The target is a HypC/HybG/HupF family hydrogenase formation chaperone from Actinomadura, possibly one domain of it: MCLEQVGRVVTTGDGRAVVARGKARAVVSLVILTLEGVPVVSGDWLVMHSGIAVRKISAEEAAGMAAVRDGAGGRRP

The starting design is a 71-residue minibinder: SLSRKELKKDAMNLFKMLMGEALGISEEEAEEIIKRFKKDPEEAKRFLEKFRKNYPEEAEWMRKLIKFLLQ

Here is the predicted structure of the unmutated complex.
């Protein structure tokens, strides 16, 4: 089972978001969040699974998830 | 904004992906399963009950997808 990934929305359009994960860009589907009635705008933080945005999270939560993923070197926000 | 047809296309693609990852079901089989659920919604409820036992987090995504796809 793959770890869930976190990205920050750069832009949205056509039911999708371009998200930044470090230097990389990825396109993710907003279908789940759209069905939940959750709006997504540039700057939002998303949890993603297999190219699908599954949850919108706060910047604080995103920073905490990044620290856990990085391990020993990323323990501090 | 996303049209209803495009949203259904994305929902179907996600349903197929989850069915393949969780159950090894082909995309064609997943399409036929949705047709069966339209004819017999109680089969969809039984499927979701079984699916939730093994994939509790994904079951809520699956339930929303199925509900939307049957509309």
């Amino acid at each position: 089972m793959c770890l869930e990934q976190v990205g920050r929305v750069v832009t949205t359009g056509d039911g999708r978001a371009v998200v930044a994960r470090g230097k990389a860009r990825a396109v993710v589907s907003l279908v789940i969040l759209t069905l939940e009635g959750v709006p997504v705008v540039s700057g939002d933080w998303l949890v993603m699974h297999s190219g699908i945005a599954v949850r919108k999270i706060s910047a604080e939560e995103a920073a905490g998830m990044a620290a856990v993923r990085d391990g020993a070197g990323g323990r501090r926000p | 904004s996303l049209s209803r047809k495009e949203l259904k296309k994305d929902a179907m693609n996600l349903f197929k992906m989850l069915m393949g990852e969780a159950l090894g079901i082909s995309e064609e089989e997943a399409e036929e399963i949705i047709k069966r659920f339209k004819k017999d919604p109680e089969e969809a409820k039984r499927f979701l009950e079984k699916f939730r036992k093994n994939y509790p987090e994904e079951a809520e995504w699956m339930r929303k997808l199925i509900k939307f796809l049957l509309q």

The site spans the target's helical residues Val31, Ile32, Thr34, Leu35 and Glu36, strand residues Arg16, Ser29, His49, Ile52 and Val54, and loop residues Glu4, Asp14, Gly15 and Ser50. The binder meets it mainly with helices 1 and 4.

All structures here are computed, and the binding outcomes are drawn from them rather than from measurements. Each candidate is compared with the parent sequence, meaning the best design so far, and every mutation is in the binder.

Would the W61I candidate outcompete the parent sequence for the target?

Prediction: Yes, plausibly by a wide margin. In helix 4, Ile61 touches the target's Ile32, His49 and Val54, just as Trp61 does. Binder Glu58 now reaches target His49 and binder Lys64 reaches target Ile32, although binder Asp10 loses its salt bridge to target Arg16. A compact aliphatic side chain may let the helix seat better than a broad ring does. W61I is carried forward.

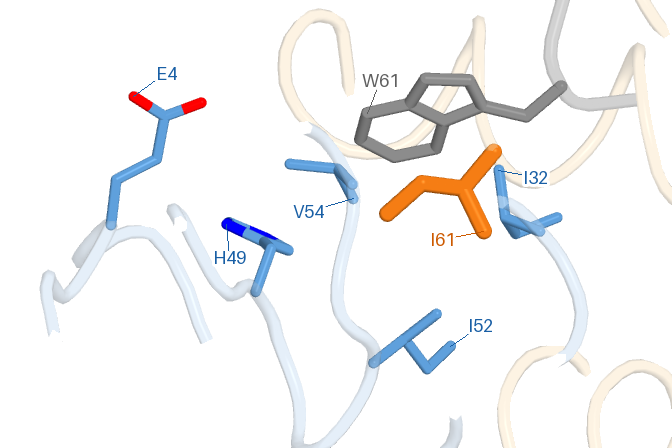
W61I with target Ile32, His49 and Val54, showing the old side chain in gray, the new one in orange and target residues in blue. Each close-up shows one of several predicted models, with close polar atoms joined by dashes; the description keeps to bonds found in a majority of the models.

What is the net effect on binding when the parent sequence acquires L14Y?

Prediction: A large net loss. Leu14, in helix 1, rests against the target's Ser29, Val31 and Ile52. Tyrosine keeps Ile52 but moves toward Ser50 and His49, hydrogen bonding to the latter's backbone. The binder shifts, losing its Leu7 contact with target Leu35 and its Glu58 hydrogen bond to target His49. The ring is probably too bulky for the original fit.

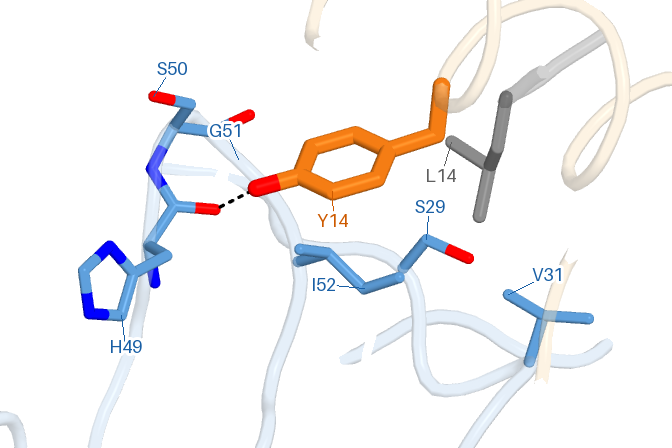
L14Y with target Ser29, Val31, His49, Ser50 and Ile52.

Is the L2K candidate going to bind the target worse?

Prediction: Yes, much worse. Leu2, in the binder's opening loop, lies against target Gly15. Lysine only grazes Asp14 and Gly15 there, and binder Leu7 loses target Val31. Nonpolar packing seems more useful here than a positive charge near the target's aspartate.

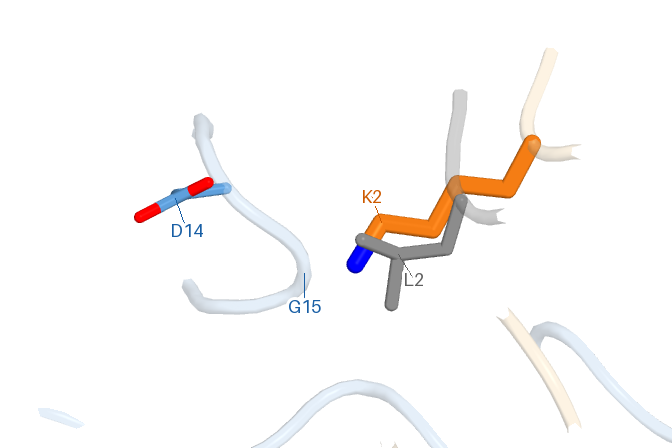
L2K with target Asp14 and Gly15.

Is the E57V candidate an improvement over the parent sequence for binding the target?

Prediction: Yes, an improvement. Glu57, in helix 4, touches the target's Cys2 and His49, while valine keeps only His49. In the starting design this glutamate sits close to target Glu4, so a small neutral side chain may relieve charge repulsion while still packing. E57V joins W61I in the parent sequence.

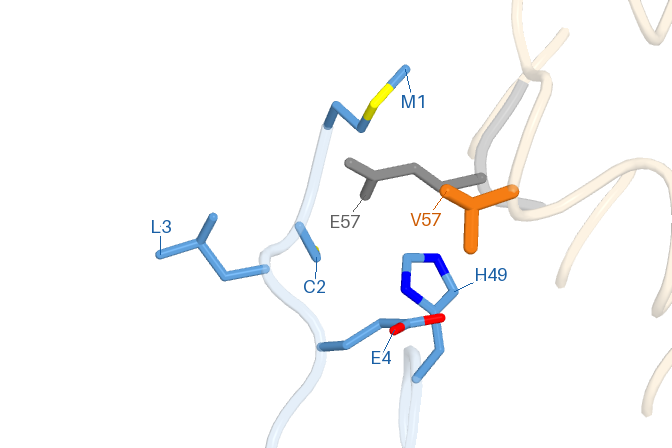
E57V with target Cys2, Glu4 and His49.

Is the L7V/V57A candidate predicted to strengthen or weaken binding?

Prediction: It weakens binding considerably. Leu7, in helix 1, nestles against the target's Val31, Thr34 and Leu35, whereas valine only skims the last two. Ala57 likewise hardly reaches target His49. Both mutations shorten a packing side chain, and their separate costs cannot be told apart.

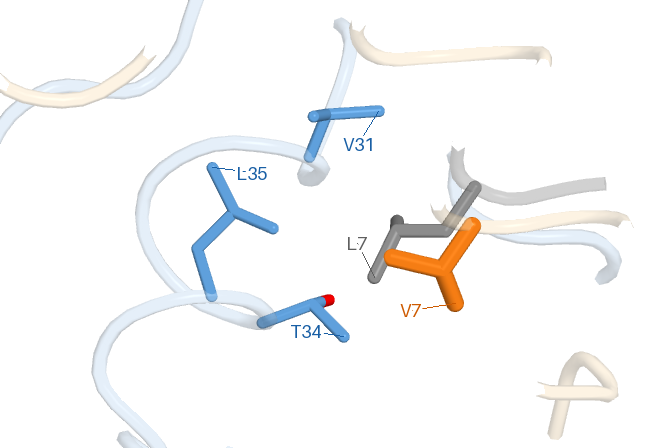
L7V with target Val31, Thr34 and Leu35.

Would the V57H candidate outcompete the parent sequence?

Prediction: No, plausibly it would lose badly. Val57 sits against target His49, but with histidine the complex cannot be modelled reliably, so the new contacts are unknown. A larger, polar ring may fit poorly where valine does well.

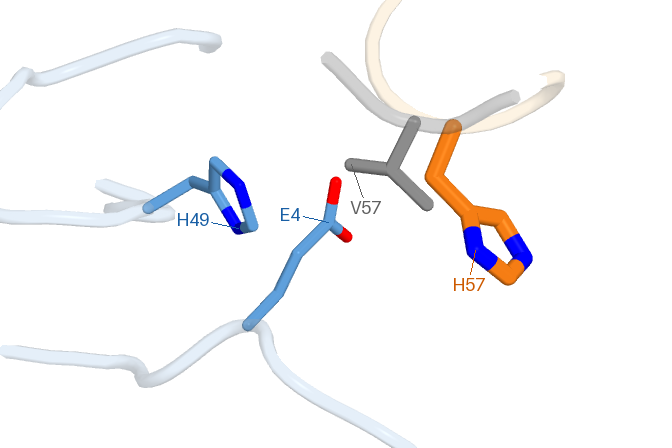
V57H with target Glu4 and His49.

What is the net effect on binding of introducing I61Y?

Prediction: A large net loss. Ile61 lies among the target's Ile32, His49 and Val54, and tyrosine yields no trustworthy binding arrangement. Both aromatic residues seen at this position fare worse than isoleucine, suggesting that shape matters as well as hydrophobicity.

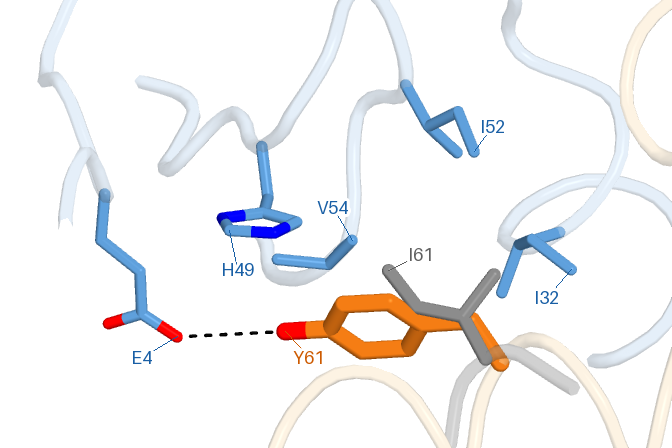
I61Y with target Ile32, His49 and Val54.

Is the L65A candidate going to bind the target worse?

Prediction: Yes, far worse. Leu65, a turn along helix 4 from Ile61, covers target Ile32. With alanine, the binder's placement becomes uncertain. A lone methyl group probably leaves a gap beside this nonpolar target residue.

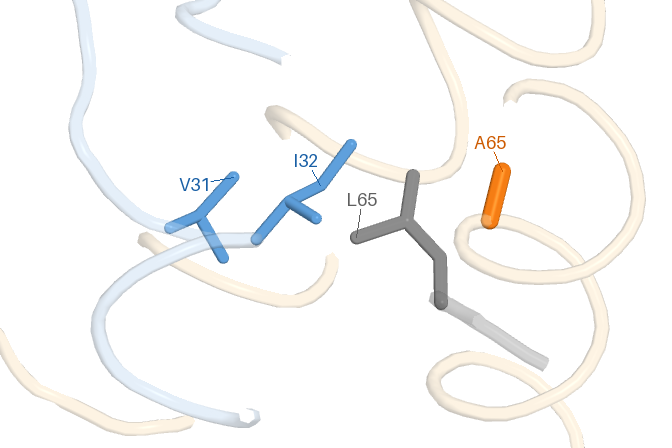
L65A with target Val31 and Ile32.

Does the L7E/A11I candidate improve on the parent sequence for binding?

Prediction: No, it is a big step backward. In the parent, Leu7 contacts the target's Val31, Thr34 and Leu35, and Ala11, one turn away, just brushes Val31. The candidate has no dependable modelled complex. Glutamate could put charge against a greasy surface and isoleucine could crowd it, but neither effect is isolated.

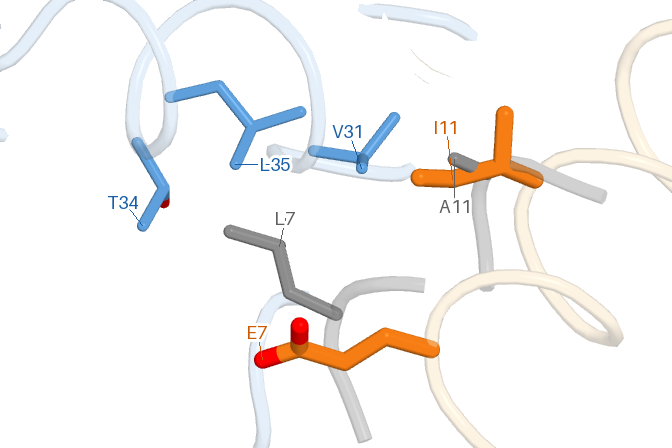
L7E/A11I with target Val31, Thr34 and Leu35.

Is K64H predicted to strengthen or weaken binding?

Prediction: It weakens binding sharply. Lys64, in helix 4, leans on the target's Ile32 and Glu36 and forms a salt bridge with the latter. Histidine leaves the docking unresolved. Being shorter and mostly uncharged at neutral pH, it probably cannot supply lysine's reach and charge.

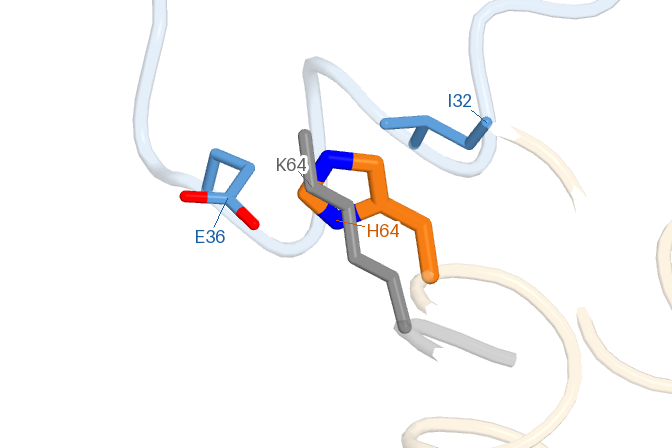
K64H with target Ile32 and Glu36.

Would the M17S candidate outcompete the parent sequence?

Prediction: No, plausibly it would fall far behind. Met17, in helix 1, reaches target Ile52, while serine makes no lasting contact. Binder Ile61 picks up that isoleucine, and binder Leu14 loses target Ser29. The rearrangement apparently cannot replace methionine's long nonpolar side chain.

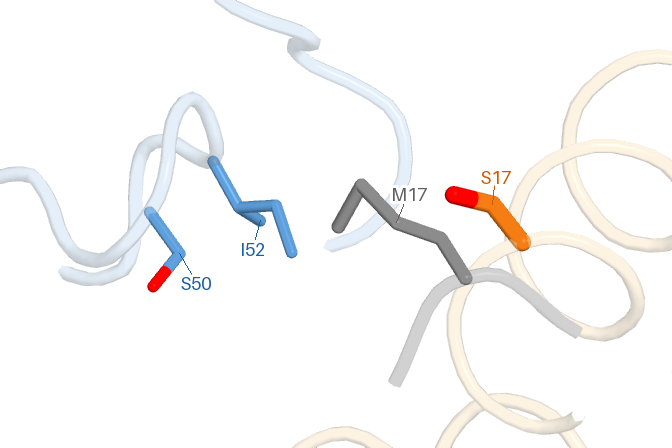
M17S with target Ser50 and Ile52.

What is the net effect on binding when the parent sequence acquires E21T?

Prediction: Essentially no net effect. Neither glutamate nor threonine at this helix 1 position keeps a steady hold on the target, so there is probably little to gain or lose. The parent sequence stays as it is.

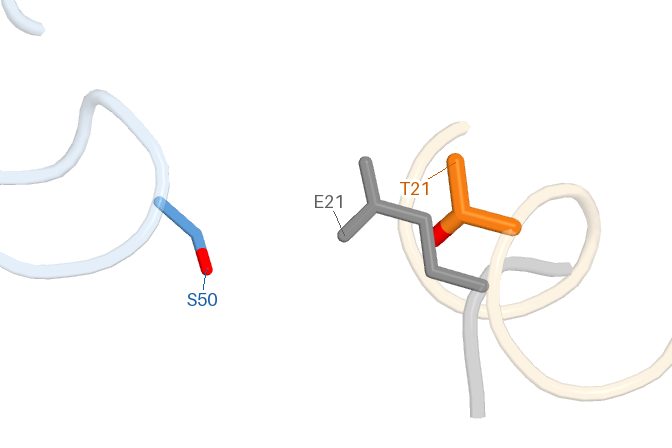
E21T with target Ser50.

Is the L7A candidate going to bind the target worse?

Prediction: Yes, much worse. Leucine's contacts with the target's Val31, Thr34 and Leu35 give way to a complex too uncertain to interpret. This mutation stands alone, so it shows that position 7 matters in its own right, probably because alanine cannot cover that patch.

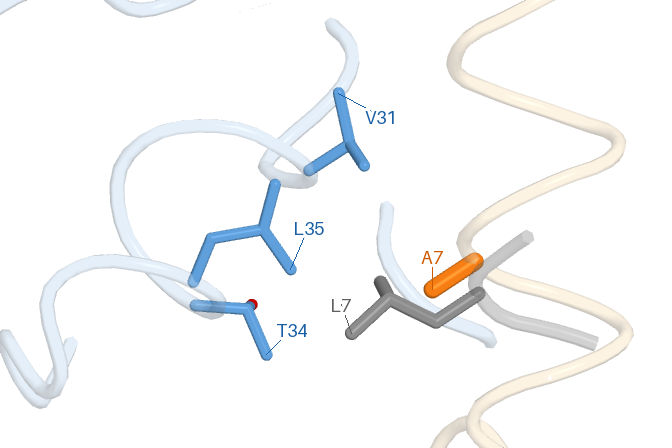
L7A with target Val31, Thr34 and Leu35.

Is the L7H candidate an improvement over the parent sequence for binding?

Prediction: No, it is a major step backward. No convincing arrangement emerges with histidine in place of the leucine facing the target's Val31, Thr34 and Leu35. Histidine restores the bulk that alanine lacks, so the patch appears to need aliphatic character as well as size.

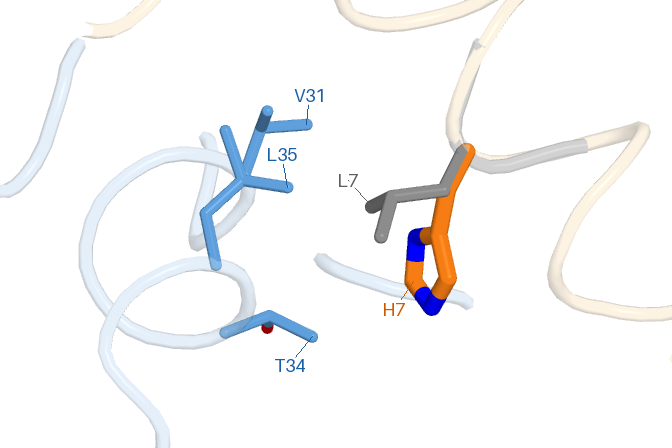
L7H, laid onto the earlier design's pose, with target Val31, Thr34 and Leu35.

Is E21Q predicted to strengthen or weaken binding?

Prediction: Neither; binding stays about the same. Glu21 has no persistent target partner, and glutamine only just reaches target Ser50. As with threonine, removing this peripheral charge seems to matter little, and the mutation is not kept.

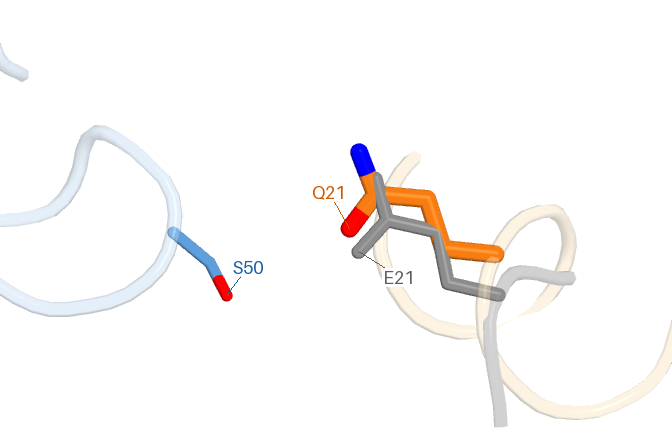
E21Q with target Ser50.

Would the L14T candidate outcompete the parent sequence?

Prediction: Plausibly not; they look evenly matched. Threonine retains leucine's contacts with the target's Val31 and Ile52 but loses Ser29, while binder Ile61 gains target Ile52. This position seems to accept a smaller branched side chain more readily than tyrosine's ring. The parent keeps Leu14.

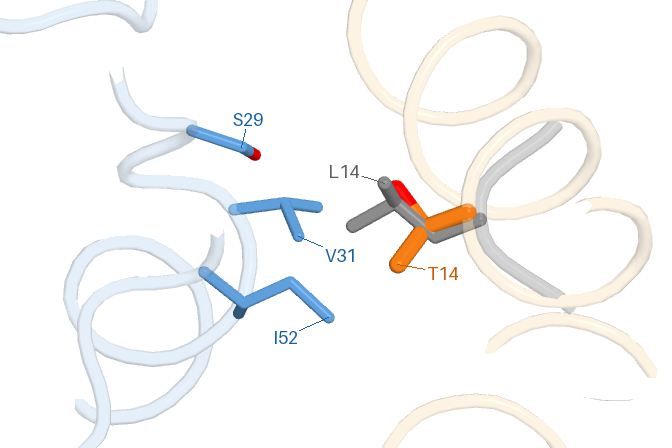
L14T with target Ser29, Val31 and Ile52.

What is the net effect on binding of introducing E58Q?

Prediction: A net loss. Glu58, in helix 4, both touches and hydrogen bonds to target His49. Glutamine keeps the touch without the bond, and binder Leu7 loses the target's Val31 and Leu35. The carboxylate is probably the better partner for histidine and may help hold the whole binder in position.

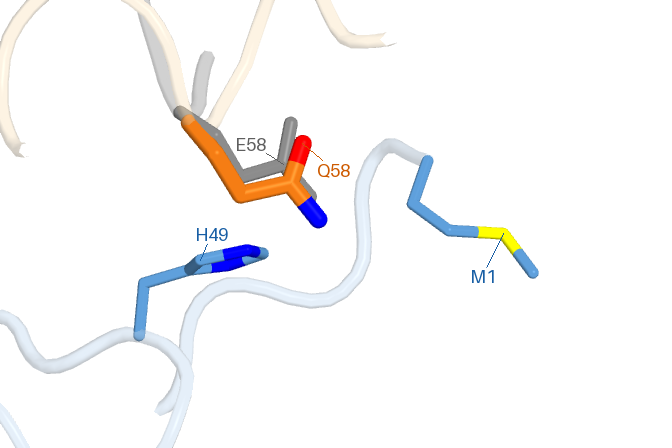
E58Q with target Met1 and His49.

Is the D10Q/E21K candidate going to bind the target worse?

Prediction: No, better. In helix 1, Asp10 rests on target Val31, whereas the longer, neutral Gln10 hydrogen bonds to the backbone of target Asp14. Position 21 goes from no steady contact to a faint one with target Ser50. The new bond may help, as may a more positive charge facing a site with several acidic residues, but neither mutation is tested alone. Both are carried forward.

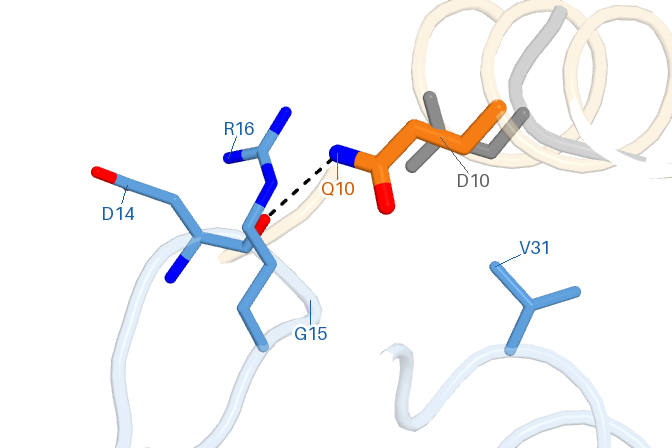
D10Q with target Asp14, Gly15, Arg16 and Val31.

The best design overall is D10Q/E21K/E57V/W61I. It is predicted to bind far better than the starting design, and its interface is modelled with confidence.

Its sequence is: SLSRKELKKQAMNLFKMLMGKALGISEEEAEEIIKRFKKDPEEAKRFLEKFRKNYPVEAEIMRKLIKFLLQ

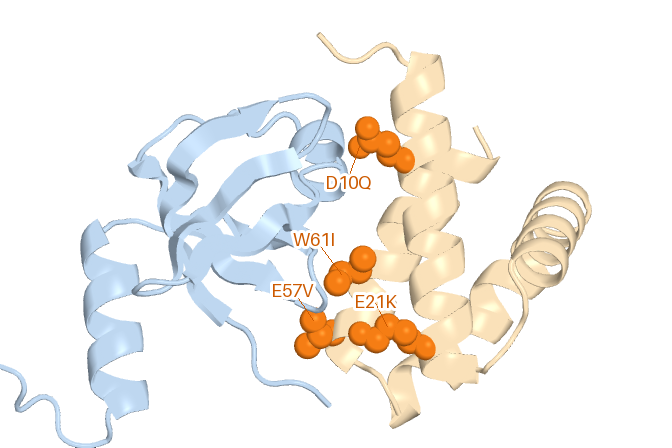
The whole final complex, with the target in pale blue, the binder in pale orange and side chains that differ from the start as orange spheres.

For this target, the predictions favor well-fitted aliphatic side chains across the nonpolar surface. Binder helix 1 supplies Leu7 against the target's Val31, Thr34 and Leu35, and Met17 against Ile52. Binder position 14 accepts leucine or threonine, and Leu2 packs against the target's loop. Helix 4 supplies Val57 against target His49, Ile61 against target Ile32, His49 and Val54, and Leu65 against target Ile32. Binder Leu18 and Phe68 also touch the target's Ile52 and Leu35, respectively, though neither is varied.

The favored polar partners are binder Glu58 for target His49 and binder Lys64 for target Glu36. Binder Gln10 offers a backbone hydrogen bond to target Asp14, with its benefit seen only alongside Lys21. Position 21 otherwise appears tolerant.

The predictions argue against large aromatics at binder positions 14 and 61, histidine at 7, 57 or 64, and very short side chains at 7, 17 or 65. They also disfavor lysine at 2, glutamate at 57, and replacing the carboxylate at 58 with an amide.